Side-chain swaps in a minibinder against a DUF4258 protein

The target, a DUF4258 domain-containing protein from Amycolatopsis: MPDPGYPHEIEYRHERARGYREHVYTERVDDMGFCLEHHKDRREAWLARYTGACAEDYFRRVRPRRGTWVVSVYRLLESDRMHLVTIRMTWPARKSGDHPSEKPAPGRR

The starting binder, 88 residues long: DEELKKLIKELRGMTPEEFVKKLFEKKDPERVAEIIAKYAGDEVGLRNILRVAIKDLKDEDDKKFAKKMLEIAEEERRKKEEEEEEEQ

Predicted complex (target, then binder):
């Protein structure tokens, strides 16, 4: 019997106003990308970074509505799901002063 | 592909540092990197673990190796998207 995986869902909600969130998409992820830093003191930060990377990946692929997004990750269990982390982030992201306006990237999707 | 599935199973549950060290221990690390990069092109979890791992790596050569794997994976994803557009 193969080891049980770590399948999870990434839930994307758009925040139209403070505290008012609309579900837009849920992405199912196979467990093979979940490499866990399981130390208690660092696990929450690791999950937040992983979730942020996944969300940026989604945003670049889909290019959804601009604004604040609330992104949650749930581990899928046999008959239930367990909340792992929720983060808030802005699309487009402007954290580090990116300046790629000189050359448009083909296939901006 | 049984060999690919076994490799991915070994990587499950590792820290980012352990993950990269394991890749370097393989007999043919370039071949392993290509297989993982091809697989990661379709696997959002794996490629984003690589993005996080790059930030946590201390060794510059390990960072270059992980960045190269990620570049290969993203290029594979773009190629698949282009092929789908051309077939219509």
């Amino acid at each position: 019997m193969p080891d049980p995986g770590y399948p999870h869902e990434i839930e994307y909600r758009h925040e139209r106003a403070r505290g008012y969130r609309e579900h837009v998409y849920t992405e199912r992820v196979d467990d093979m990308g979940f490499c866990l830093e399981h130390h208690k003191d660092r696990r929450e930060a690791w999950l937040a970074r992983y979730t942020g990377a996944c969300a940026e990946d989604y945003f670049r692929r889909v290019r959804p509505r601009r604004g604040t997004w609330v992104v949650s990750v749930y581990r899928l269990l046999e008959s239930d799901r367990m909340h792992l982390v929720t983060i808030r982030m802005t699309w487009p992201a402007r954290k580090s002063g990116d300046h790629p306006s000189e050359k448009p990237a083909p296939g901006r999707r | 592909d049984e060999e690919l599935k076994k490799l991915i199973k070994e990587l499950r549950g590792m820290t980012p540092e352990e993950f990269v060290k394991k890749l370097f221990e393989k007999k043919d690390p370039e071949r392993v990197a290509e297989i993982i990069a091809k697989y990661a092109g379709d696997e959002v979890g794996l490629r984003n673990i690589l993005r996080v791992a790059i930030k946590d790596l201390k060794d510059e050569d390990d960072k270059k190796f992980a960045k190269k794997m990620l570049e290969i994976a993203e290029e594979e994803r773009r190629k698949k998207e282009e092929e789908e557009e051309e077939e219509q």

The site combined a target loop, running from Asp30 to Lys40 and exposing Met32 and Phe34, with a helical face bearing Trp46, Tyr50, Ala53 and Cys54 among charged side chains such as Arg49, Asp57 and Arg61. The binder met it mainly through helix 4, while helix 1 reached the loop. Every structure and outcome here was computed, not measured. Each round modified the best design so far, called the reference, and was compared with it.

The first round made G45E in binder helix 4, where the glycine only grazed target Val29 and Tyr50. In predicted binding, this was a large step backward. No reliable complex emerged, so the new contacts were unknown. A charged side chain may have been hard to fit beside these largely nonpolar neighbours.

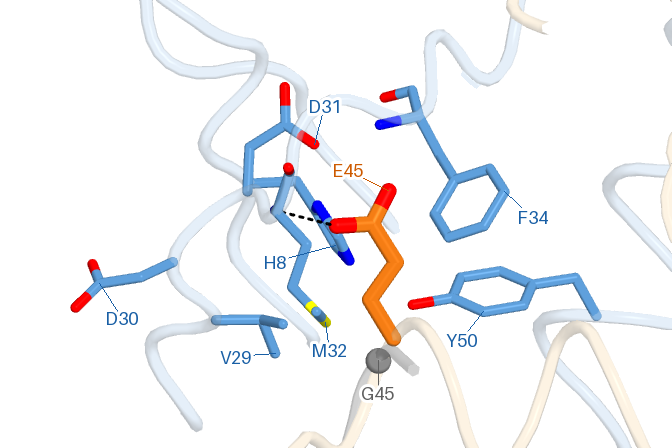
G45E near target Val29, Met32 and Tyr50, with the old side chain gray, the new one orange and target residues blue. Here and below, any dashes link polar atoms that lie close in one sampled model; the text counts only contacts that most of the models share.

Round two combined G45E/D56E, also lengthening the binder aspartate that formed a salt bridge with target Arg49. Predicted binding shrank sharply, again without a settled pose. Since G45E had done as much alone, this said little about position 56.

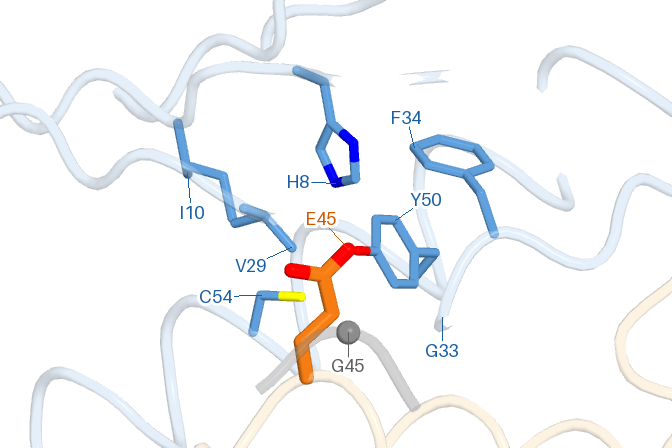
G45E laid onto the reference pose, near target Val29, Phe34 and Tyr50.

Round three tried F19M/N48A. Binder Phe19, in helix 2, had no consistent partner, while Asn48, in helix 4, lay against target Tyr50, Ala53 and Cys54. Modelled binding improved greatly, and the pair entered the reference. Met19 now reached target Phe34, and Ala48 kept all three of the asparagine's neighbours. Binder Arg12 also gained contacts with target Gly33 and Glu37, and binder Arg51 with target Glu56. Alanine favors helices and spares the cost of burying an amide, while flexible methionine can mould itself to an aromatic ring. Either could have helped, but they were not tested apart.

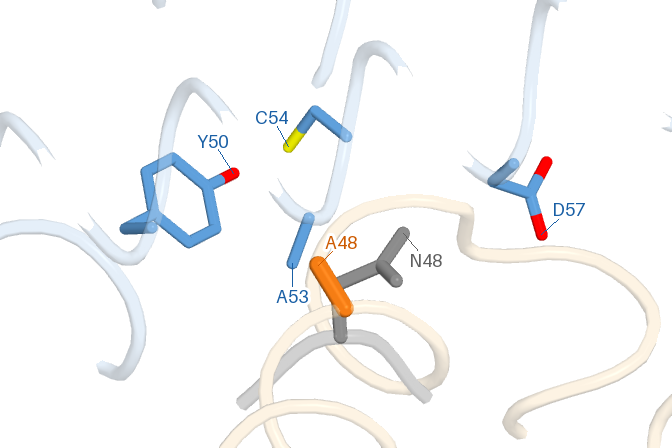
N48A beside target Tyr50, Ala53, Cys54 and Asp57.

Round four made M14D in the loop after binder helix 1, where the methionine had a backbone hydrogen bond with target His38. The computed verdict was a roughly neutral change, and Met14 stayed. Asp14 rested against His38 without that bond, suggesting that neither the bond nor the methionine side chain mattered much.

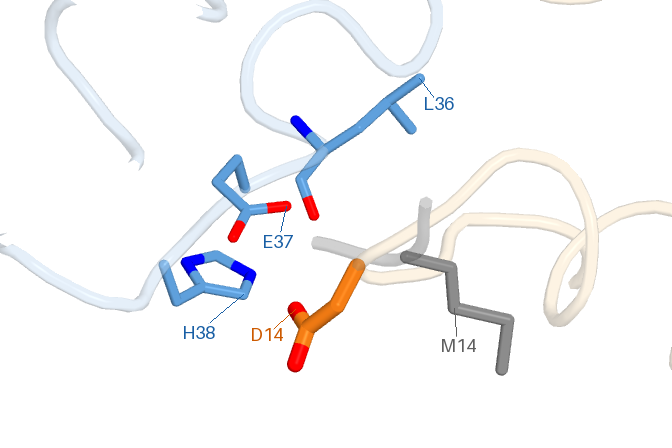
M14D beside target Leu36, Glu37 and His38.

Round five introduced V52K/D56Y in helix 4, replacing the binder's valine against target Trp46 and its aspartate paired with target Arg49. The swaps were predicted to render the binder far less potent, and no dependable pose was found. Putting a positive charge near Arg49 while removing its acidic partner was a plausible cause, though the two effects could not be separated.

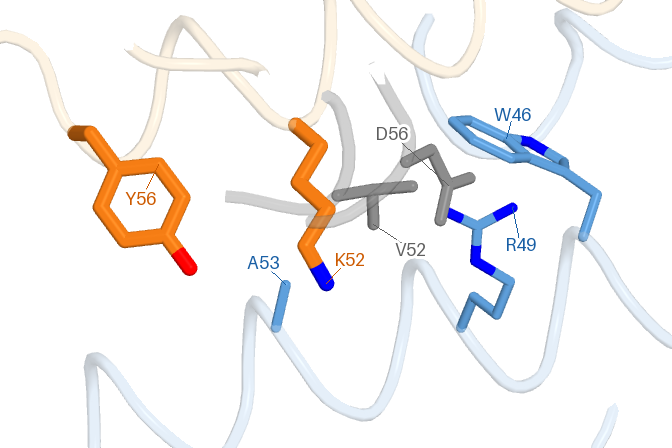
V52K/D56Y facing target Trp46, Arg49 and Ala53.

Round six tested R12K. This binder loop arginine hydrogen-bonded to the backbone of target Pro4 and also touched Gly33, Phe34 and Glu37. In predicted binding, lysine was neither a gain nor a loss, and it was not kept. Lys12 retained only the Gly33 contact, so the arginine's wider network seemed dispensable.

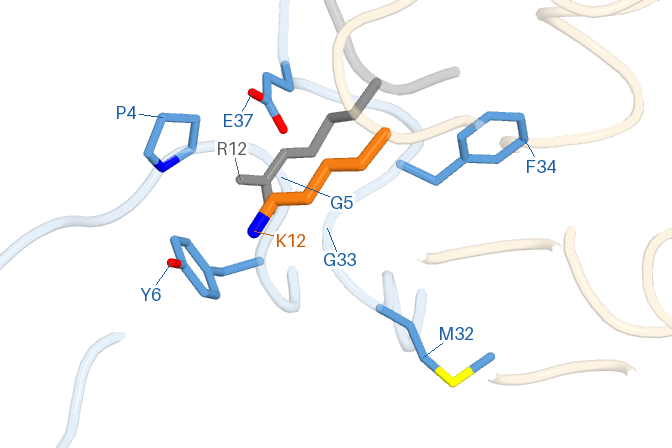
R12K near target Pro4, Gly33, Phe34 and Glu37.

Round seven paired L11M/R47N. Binder Leu11, in helix 1, leaned on target Phe34, and Arg47, in helix 4, formed a salt bridge with target Asp57 despite lying close to Arg61. Expected binding strength fell steeply, and the model could not place the binder with confidence. Asparagine is too short and neutral to reproduce that bridge, but altered packing at Phe34 might also have contributed.

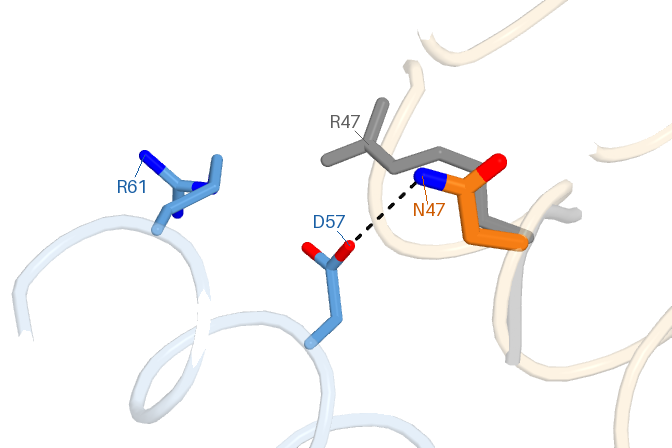
R47N opposite target Asp57 and Arg61.

Round eight made E43R/R51F. Binder Glu43, just before helix 4, brushed target Val29 and Asp30. Arg51 lay against target Ala53 and paired with Glu56, close to the like charge of Arg60. Modelled binding worsened greatly, leaving no trustworthy pose. An arginine near Asp30 looked reasonable on charge alone, whereas phenylalanine could not pair with Glu56. That made R51F the likelier culprit, though it was not isolated.

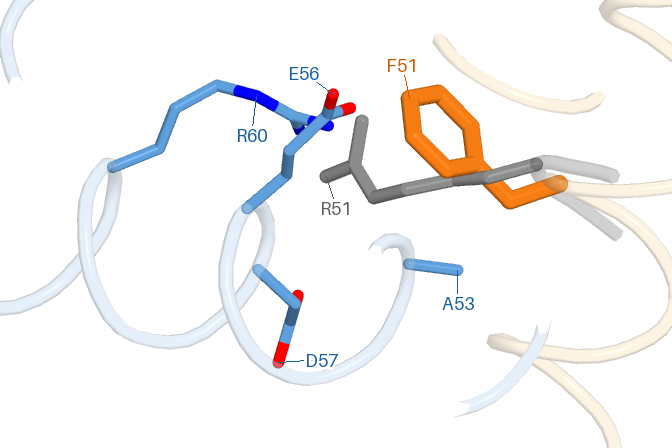
R51F facing target Ala53, Glu56, Asp57 and Arg60.

Round nine made R12Y, again replacing the binder arginine that touched target Pro4, Gly33, Phe34 and Glu37. The prediction was for a better binder, and Tyr12 joined the reference. The tyrosine contacted only Gly33, while a distant salt bridge appeared between binder Glu81, in helix 5, and target Arg61. A flat ring can lie well over a glycine's exposed backbone, but lysine had touched the same residue without benefit, so the local contacts did not fully explain the gain.

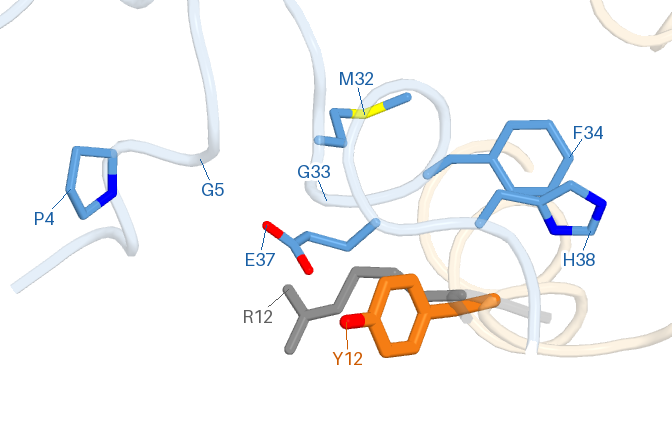
R12Y near target Pro4, Gly33, Phe34 and Glu37.

Round ten combined G45E/V52I, changing the binder glycine that skimmed target Val29 and Tyr50 and the valine against Trp46. The pair was predicted to leave the binder much less potent, with no convincing complex. Isoleucine adds just one carbon, and the earlier results pointed more toward Glu45.

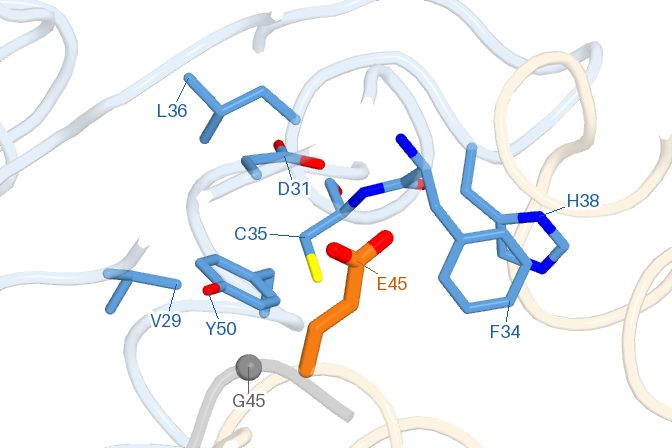
G45E laid onto the reference pose, near target Val29, Asp31 and Tyr50.

Round eleven tried Y12R/G45E, exchanging the binder tyrosine on target Gly33 for the original arginine and replacing the glycine near Val29 and Tyr50. In predicted binding, the variant was about level with the reference, which stayed unchanged. Arg12 touched target Pro4. Glu45 settled against Met32 and Tyr50 and hydrogen-bonded to the Met32 backbone, although it came close to the like charge of Asp31. Glutamate could therefore fit, with that bond perhaps offsetting the repulsion.

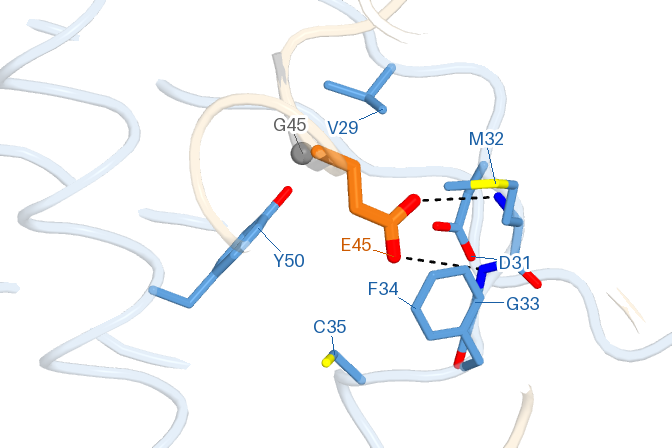
G45E among target Val29, Asp31, Met32 and Tyr50.

Round twelve made G45E alone, replacing the same lightly touching glycine while keeping binder Tyr12. Computed binding dropped sharply, and no stable placement emerged. Only position 12 differed from the preceding variant, yet Arg12 had not been enough in round one, before F19M/N48A. Tolerance of Glu45 apparently depended on the surrounding sequence, in a way the contacts did not explain.

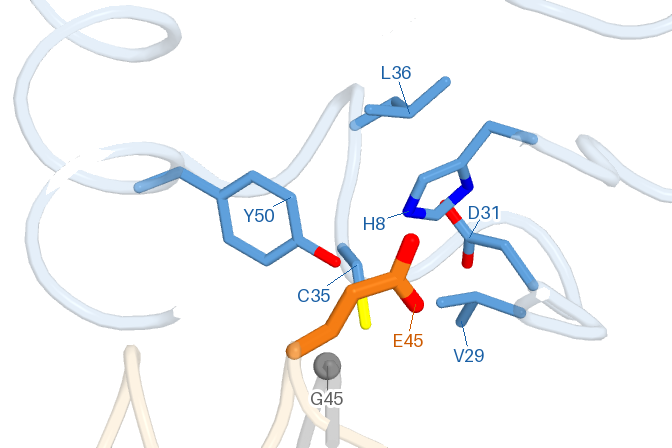
G45E laid onto the reference pose, near target Val29, Asp31 and Tyr50.

Round thirteen tested I8L/G45E. Binder Ile8, in helix 1, sat on target Met32 and Phe34, and Gly45 still bordered Val29 and Tyr50. Predicted binding deteriorated greatly, with the pose unresolved. Leucine did not rescue Glu45, and its own effect remained unknown.

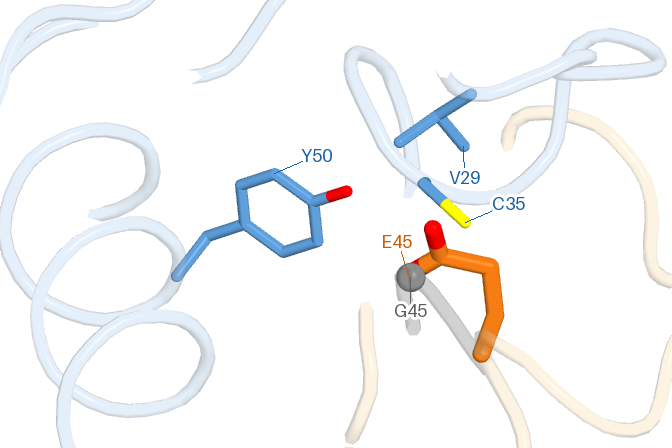
G45E laid onto the reference pose, near target Val29, Cys35 and Tyr50.

Round fourteen made K9E in binder helix 1, where the lysine only glanced off target Met32. The model indicated a much poorer binder. Glu9 had no lasting target contact, and the bridge from binder Glu81 to target Arg61 disappeared. Reversing the charge near target Asp3 may have been unfavorable, but so slight an original contact hardly accounted for the size of the loss.

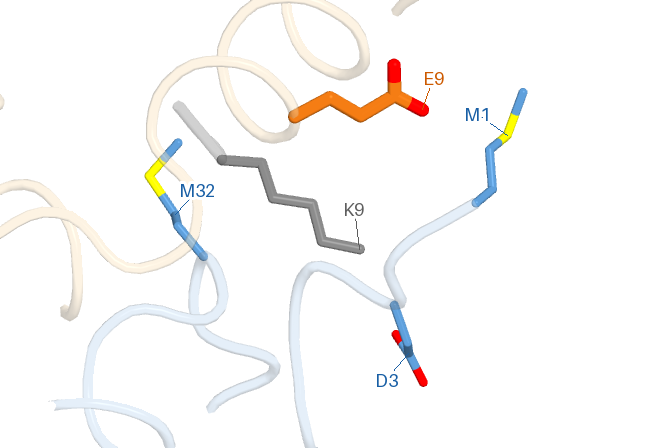
K9E near target Met1, Asp3 and Met32.

Round fifteen tried V52H/D56A, replacing the binder's partners for target Trp46 and Arg49, respectively. These swaps were expected to make the binder far less potent, and they gave no credible pose. Histidine is bulkier and more polar than valine, and alanine cannot form a salt bridge, so either might have been responsible.

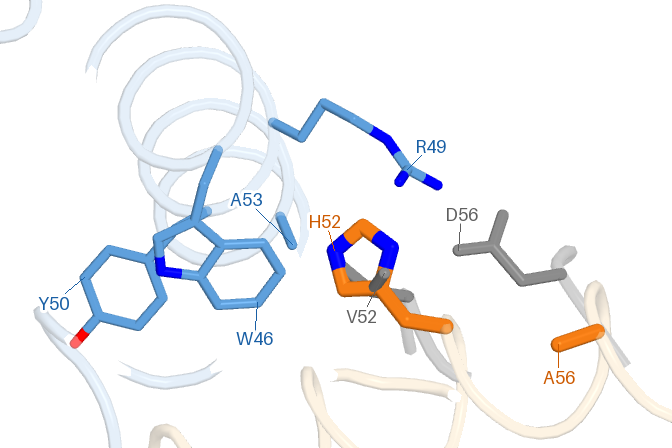
V52H/D56A laid onto the reference pose, facing target Trp46, Arg49 and Tyr50.

Round sixteen made D56E alone, lengthening the binder's acidic partner for target Arg49. In predicted binding, this was a major setback. The salt bridge survived, but the binder shifted. Its Ile49 gained a contact with target Tyr50, while its Val44 lost target Asp57 and its Arg51 lost target Ala53. Accommodating one extra methylene may have pushed helix 4 out of its preferred seat.

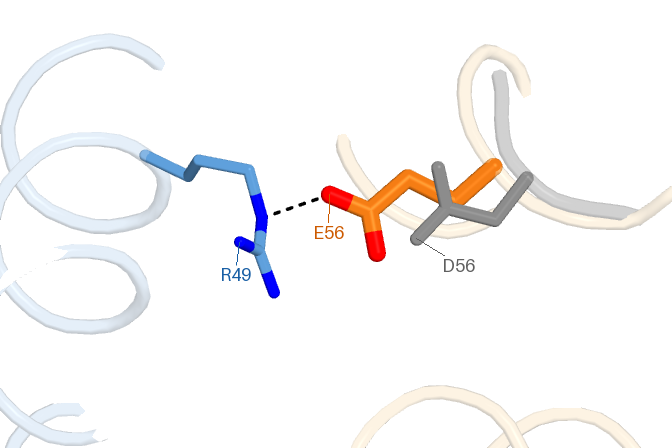
D56E opposite target Arg49.

Round seventeen tested R47M, replacing the binder arginine that lay against target Asp57, paired with its charge and approached Arg61. Predicted binding weakened drastically, and no reliable complex formed. Methionine offered length without charge. Together with the asparagine variant, this suggested that the bridge to Asp57 outweighed any repulsion from Arg61.

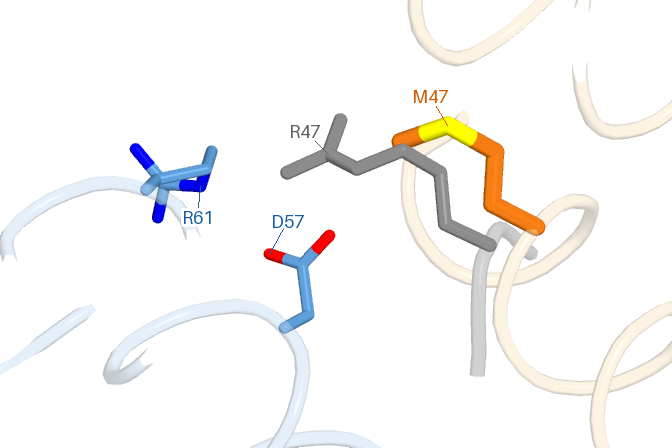
R47M laid onto the reference pose, opposite target Asp57 and Arg61.

The best design overall was that of round nine, R12Y/F19M/N48A. It had a confidently modelled interface and was predicted to bind far better than the start.

Its sequence: DEELKKLIKELYGMTPEEMVKKLFEKKDPERVAEIIAKYAGDEVGLRAILRVAIKDLKDEDDKKFAKKMLEIAEEERRKKEEEEEEEQ

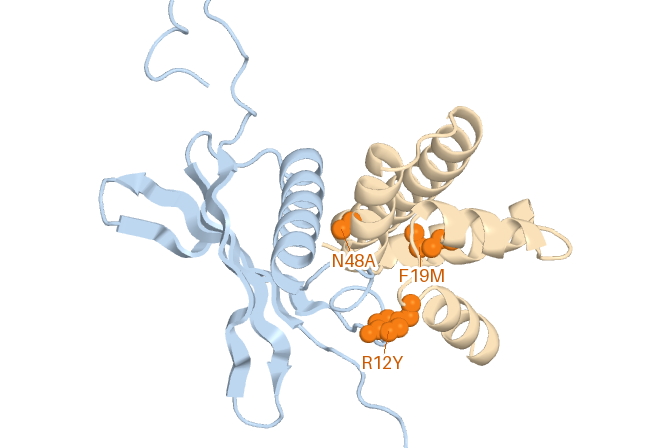
The final complex, with the target pale blue, the binder pale orange and side chains that differ from the start as orange spheres.

The predictions favored a nonpolar core centred on binder helix 4. Ala48 sat against target Tyr50, Ala53 and Cys54, and Val52 against Trp46, while binder Ile8, Met19, Leu46 and Ile49 gathered around target Phe34. Ala48 and Met19 were supported only as a pair, and Val52 was never changed alone. At binder position 12, tyrosine over target Gly33 was preferred to arginine or lysine, whereas position 14 tolerated aspartate.

Around that core, the predictions favored matched charges of the proper length: binder Arg47 for target Asp57, binder Asp56 for target Arg49 and, less directly tested, binder Arg51 and Glu81 for target Glu56 and Arg61. They argued against neutralizing position 47, lengthening the acid at 56 or turning Lys9 into glutamate. Glycine was the safer choice at 45, where glutamate was tolerated in just one background and brought no gain over the reference.